Nanobody substitutions at a surface of ribosomal protein uS11

The nanobody covered an exposed β-sheet edge on small ribosomal subunit protein uS11 from Phytoplasma mali, together with part of the sheet face and the neighbouring helices. Structures and binding changes alike were computed, not measured, and reflect a model's assessment of each variant's interface.

Target sequence: MFMIKKKKNKNKFKKNINLGIAHIHTTFNNTILTITDLQGNTITWSSAGSLGFKGSRKSTPFAAQIASSTAAKAALEHGMLKVEVFIKGPGAGREASIRSLQASGLEITSIRDVTTVPHNGCRPPKRPRG

Starting nanobody: QVQLQESGGGLVQPGSSLRLSCAASGFDFEDFPMHWVRQAPGKGPEWVSSIDTAEGITNYATSVKGRFSISRDNPSKTLYLQMNSLRPEDSAVYYCARGRPGAYVGSVDGVDYRGQGTQVTVSS

Predicted starting complex, target first:
Amino acid sequence: MFMIKKKKNKNKFKKNINLGIAHIHTTFNNTILTITDLQGNTITWSSAGSLGFKGSRKSTPFAAQIASSTAAKAALEHGMLKVEVFIKGPGAGREASIRSLQASGLEITSIRDVTTVPHNGCRPPKRPRG
Amino acid sequence: QVQLQESGGGLVQPGSSLRLSCAASGFDFEDFPMHWVRQAPGKGPEWVSSIDTAEGITNYATSVKGRFSISRDNPSKTLYLQMNSLRPEDSAVYYCARGRPGAYVGSVDGVDYRGQGTQVTVSS
Repeated sequence: MFMIKKKKNKNKFKKNINLGIAHIHTTFNNTILTITDLQGNTITWSSAGSLGFKGSRKSTPFAAQIASSTAAKAALEHGMLKVEVFIKGPGAGREASIRSLQASGLEITSIRDVTTVPHNGCRPPKRPRG
Repeated sequence: QVQLQESGGGLVQPGSSLRLSCAASGFDFEDFPMHWVRQAPGKGPEWVSSIDTAEGITNYATSVKGRFSISRDNPSKTLYLQMNSLRPEDSAVYYCARGRPGAYVGSVDGVDYRGQGTQVTVSS
């Protein structure tokens, strides 16, 4: 057991996690932050829903700010200094998430929009005559 | 009240497959990453795998990567672990566990609740 004892702040994956990736996924229903190392291993995460926001409030800029700061603080505690941002989705929290990562102390080295856009599945705009 | 209930364990031969399930209730399942943690007799708990809330960002311990596959079905509030090519060293009690926001992933400290577990025994 027990515990107690030792400090936990140890690097279990790599000897150095100075630079990582912040995956921001904004939807109409939530804001989700996942911070990984460069190999894609998750370091920490947060979401608006897990922090107690409900319903449409999960996709607000304020909820995005709180979710982002939560994940950023955890990443900083694990020694991360810089992140590349991979952002996906159209939700209202996109800009607030990015600003909140910076305000929490992470240096953003790049921002990439990785939203997957379906090319086929051409839905008729109004009529299902197809 | 958070409840997690695992099932699907059993006694199998090496090289076999098993699929574990975990039924979740008492919280908004879709808002949390979920994890599998295992504990073999006489050893400390070992983190096995995680999956994020929706998008399929998955992580695996090196000992299971390529053999195990984690998935989730948010409408049914169910977490799964497909375990292929089982080895005797995979024998353990497997626990479904809920992730803590802002916690370090890849260790057992990154979860706040776990179930009672399901036994997997792989014997030659």

Residues were numbered sequentially along each chain, not by an antibody scheme. In the starting complex, the binder's CDR3 loop ran alongside target residues Ile43 to Trp45, CDR1 reached towards Lys54 and Lys58, and CDR2 lay over Thr34 and Thr42. Each mutant was built on, and compared with, the best sequence up to that point, termed the working design.

Combining D31Y in CDR1 with R100K in CDR3 reduced predicted binding. Binder Asp31 had formed a salt bridge with target Lys58 and a hydrogen bond with Asn30. Tyrosine lay against both and hydrogen-bonded to the lysine, but could not pair with its charge. At binder position 100, a backbone hydrogen bond with target Trp45 gave way to marginal contact. Either loss could explain the result, and neither substitution was kept.

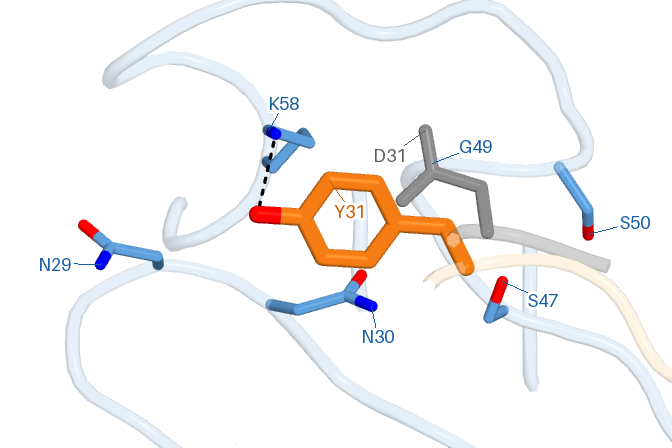
D31Y near target Asn30, Ser47 and Lys58, with the old side chain in gray, the new one in orange and target residues in blue. The close-ups each come from a single predicted structure, whose polar contacts are dashed; the description keeps to bonds found in a majority of the models.

The CDR3 substitution V105L was predicted to destabilize the complex. Leucine preserved the main-chain hydrogen bond with target Ile43 and the contact with Thr42, but packed against Trp45 instead of Ile43. The shorter, β-branched valine may have fitted this strand edge better, and it was retained.

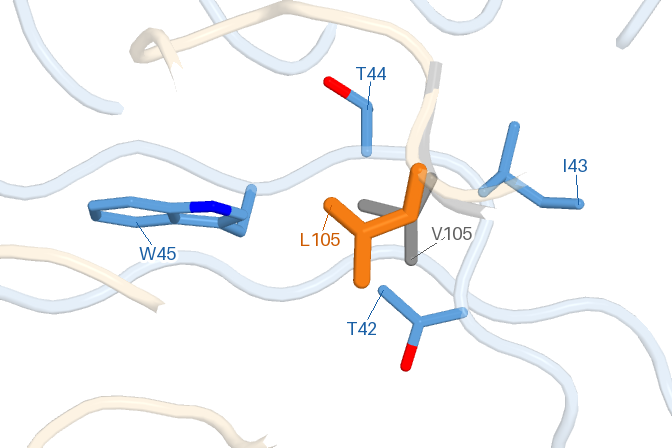
V105L beside target Thr42, Ile43, Thr44 and Trp45.

With E55L in CDR2, predicted binding improved. The glutamate had made a salt bridge with target Lys88, whereas leucine rested against target His23 and His25. Exposed ion pairs often contribute little because water competes for both charges, so covering the histidine rings with a nonpolar side chain was plausibly the better exchange. This mutant became the working design.

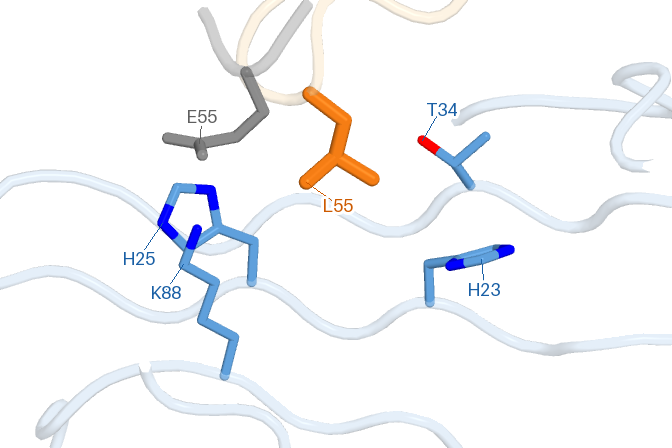
E55L among target His23, His25, Thr34 and Lys88.

The CDR3 pair G102P and S107D was expected to reduce affinity sharply and was not adopted. Binder Gly102 had shared a main-chain hydrogen bond with target Trp45. Proline, which has no amide hydrogen and restricts the backbone, lost that bond and contacted target Thr70. Binder Asp107 reached target Phe13, where serine had had no consistent partner. Disrupted strand pairing seemed the likelier cause, although the substitutions were not tested separately.

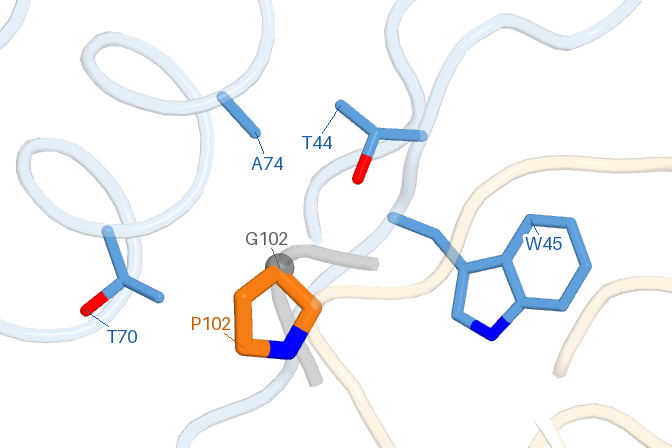
G102P with target Thr44, Trp45, Thr70 and Ala74.

Introducing D31L and F32T together in CDR1 greatly reduced predicted binding. Binder Asp31 had engaged target Asn30, Ser47, Gly49 and Lys58, while binder Phe32 lay against Ser50. The mutant could not be placed reliably on the target, leaving its contacts unknown. Removing a charge and an adjacent aromatic ring may have left the loop poorly anchored. Both original residues stayed.

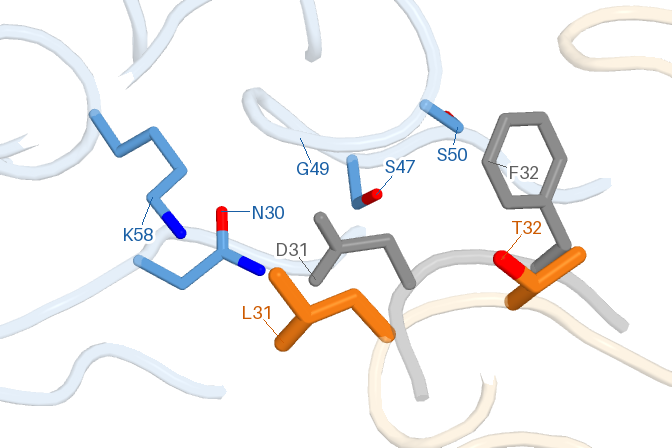
D31L and F32T with target Asn30, Ser47, Gly49, Ser50 and Lys58.

The mutant carrying F32A in CDR1 and Y104A in CDR3 was predicted to destabilize the complex strongly and was discarded. Binder Ala32 no longer reached target Ser50. Binder Tyr104 had lain against Ala74 and His78 on a target helix and hydrogen-bonded to Glu77, whereas alanine only grazed Ile43, Thr44 and His78. Methyl groups were probably too small to replace the rings, but the cost could not be divided between the sites.

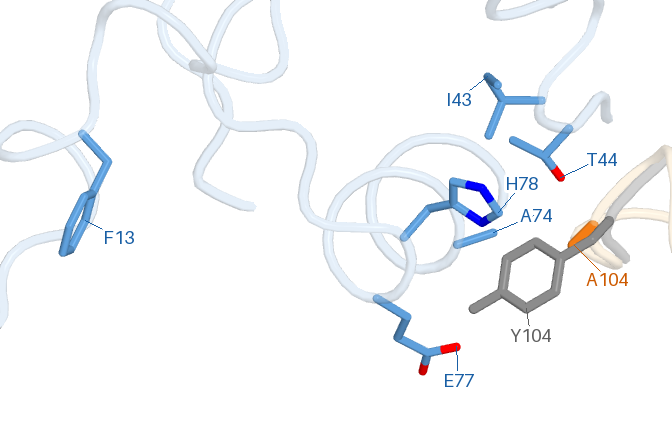
Y104A near target Ile43, Thr44, Ala74, Glu77 and His78.

V105I with D109N, both in CDR3, reduced predicted binding, so the working design stood. Isoleucine maintained the backbone pairing with target Ile43 and the contact with Thr42 but, like leucine, lost the packing against Ile43. This suggested that valine's size mattered as well as its branching. Binder residue 109 made no persistent target contact in either form, though an indirect effect of removing its charge remained possible.

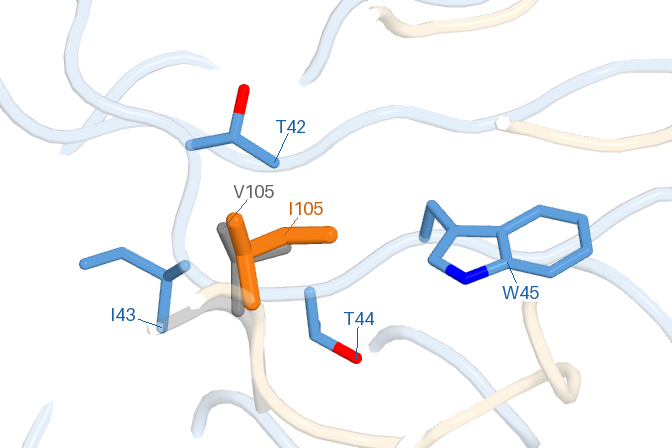
V105I alongside target Thr42, Ile43, Thr44 and Trp45.

P33Q in CDR1 and A103G in CDR3 were together expected to enhance affinity, and both were carried forward. Glutamine packed against target Trp45 as proline had, and glycine kept alanine's backbone hydrogen bond with target Thr44. Neighbouring binder Gly102 gained its own bond to Thr44, perhaps because a more flexible loop settled closer to the strand. That bond had also appeared in mutants with reduced predicted binding, however, so the contacts did not fully explain the gain.

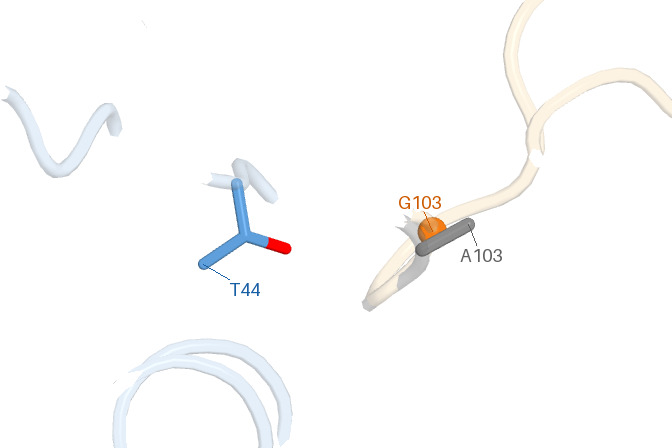
A103G next to target Thr44.

Predicted binding fell steeply when D52Y in CDR2 was combined with G102L in CDR3, and neither was retained. Binder Asp52 had only brushed target Thr34, whereas Gly102 had hydrogen-bonded through its backbone to target Thr44 and Trp45. No dependable arrangement of the complex emerged. A leucine side chain may have crowded the strand pairing, although the tyrosine could also have contributed.

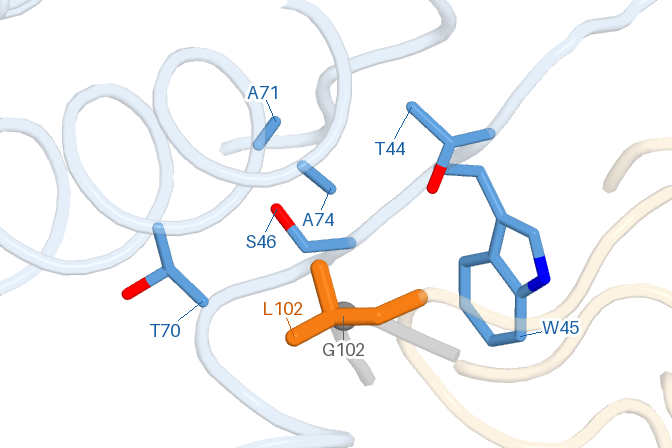
G102L among target Thr44, Trp45, Ser46, Thr70, Ala71 and Ala74.

The CDR3 double substitution G102K and V105H was predicted to destabilize the complex severely and was set aside. It replaced the binder residues that paired backbone to backbone with target Trp45 and Ile43, respectively, and the nanobody's position became uncertain. Larger, polar side chains were probably difficult to accommodate where the chains ran so close together.

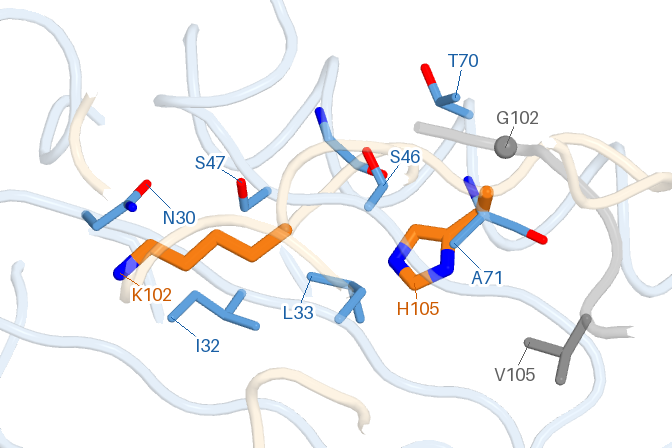
G102K and V105H laid onto the earlier design's pose, with target residues including Ile32, Ser46, Ser47 and Thr70.

D52F alone in CDR2 left predicted binding essentially unchanged. In place of aspartate's glancing contact with target Thr34, phenylalanine packed against Ile32 and Trp45, while binder Pro101 lost its contact with target Ser46. The gain and loss may have offset each other, illustrating that new hydrophobic contact need not bring a net benefit. The working design kept Asp52.

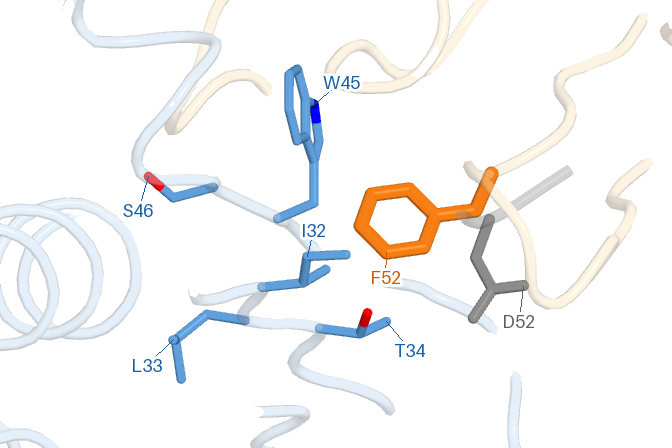
D52F near target Ile32, Thr34, Trp45 and Ser46.

G99R and R100G, which swapped adjacent CDR3 residues, were expected to reduce affinity. Contacts at the substituted positions held: residue 99 still skimmed target Trp45, and residue 100 kept its backbone hydrogen bond there. Further along the binder loop, Gly102 lost its bond to target Thr44, and Tyr104 lost both its packing and its hydrogen bond with target Ala74. New packing by binder Ile57, Tyr104 and Val105 apparently did not compensate. Moving the glycine may have reshaped the loop, and the swap was dropped.

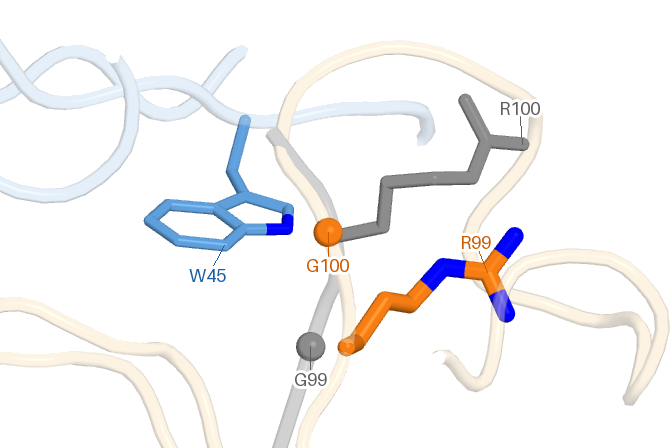
G99R and R100G beside target Trp45.

Q33F in CDR1 combined with Y104I in CDR3 improved predicted binding, giving a new working design. Phenylalanine kept the contact with target Trp45 and extended to Thr42. Isoleucine still lay against target His78 but gave up tyrosine's interactions with Ala74 and Glu77. Broader nonpolar packing around the tryptophan may have driven the gain, although neither substitution was isolated. The tyrosine's hydrogen bonds were evidently dispensable in this combination.

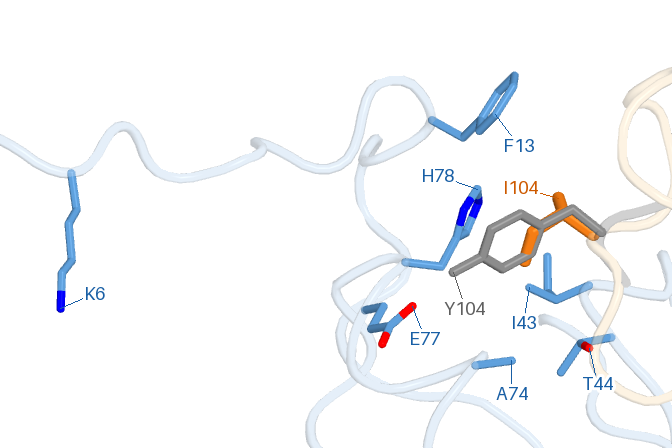
Y104I with target Ile43, Thr44, Ala74, Glu77 and His78.

Pairing F32L in CDR1 with G102S in CDR3 markedly reduced predicted binding, and the pair was rejected. Binder Phe32 had contacted target Trp45 and Ser50, and Gly102 had bonded to the target strand at Thr44 and Trp45. The mutant had no well-defined position on the target. Even serine may have been too large at position 102, but loss of the aromatic ring was also a plausible cause.

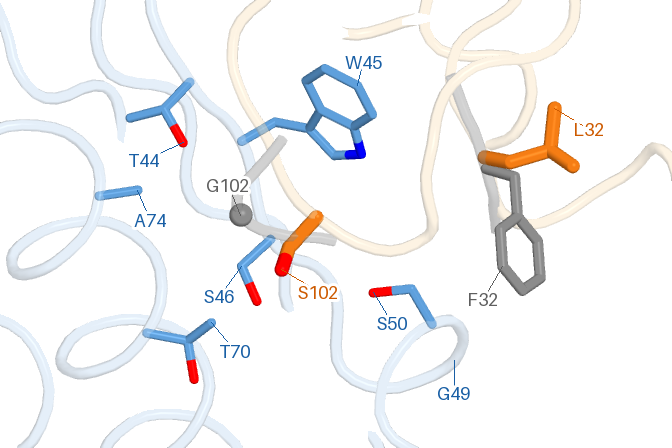
F32L and G102S near target Thr44, Trp45, Ser50 and Thr70.

F32G in CDR1 with L55F in CDR2 was predicted to destabilize the complex and was not kept. Glycine lost the contact with target Ser50 and scarcely reached Trp45, and the salt bridge between binder Asp28 and target Lys54 disappeared. Binder Phe55 retained leucine's contact with target His25 and added Ile32. Any benefit from that ring was probably outweighed by a looser CDR1.

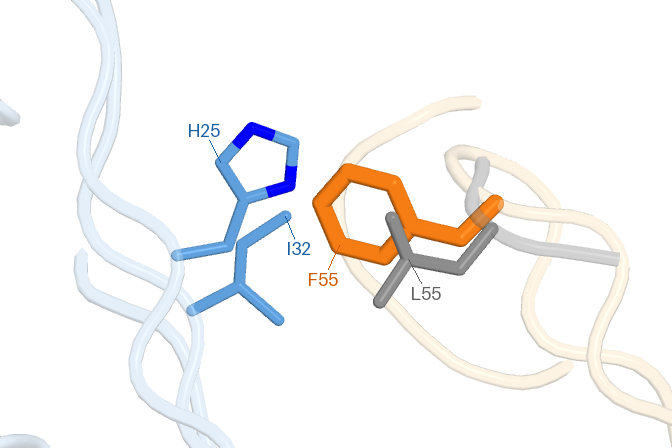
L55F against target His25 and Ile32.

The best design overall differed from the start by P33F (by way of glutamine), E55L, A103G and Y104I. Its predicted binding was greatly improved, and its interface was modelled with confidence.

Final nanobody: QVQLQESGGGLVQPGSSLRLSCAASGFDFEDFFMHWVRQAPGKGPEWVSSIDTALGITNYATSVKGRFSISRDNPSKTLYLQMNSLRPEDSAVYYCARGRPGGIVGSVDGVDYRGQGTQVTVSS

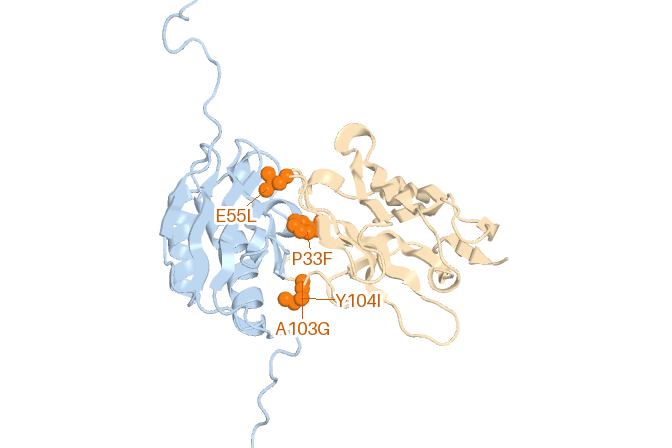
The whole final complex, with the target in pale blue, the binder in pale orange and side chains that differ from the start as orange spheres.

Taken together, the predictions favored a binder whose CDR3 paired with the backbone of target Ile43 to Trp45, using glycines at positions 102 and 103 and a compact valine at 105. Around this pairing, they favored nonpolar packing: binder Phe32, Phe33 and Pro101 against target Trp45, Leu55 against target His25, and Ile104 against target His78. Polar contacts completed the interface, with acidic binder residues 28 and 31 facing target Lys54 and Lys58, and binder Asn59 hydrogen-bonding to target Thr42. The predictions disfavored enlarging binder Val105, removing the charge of Asp31 or the ring of Phe32, and above all adding a side chain at Gly102, although most of these preferences were inferred from paired substitutions.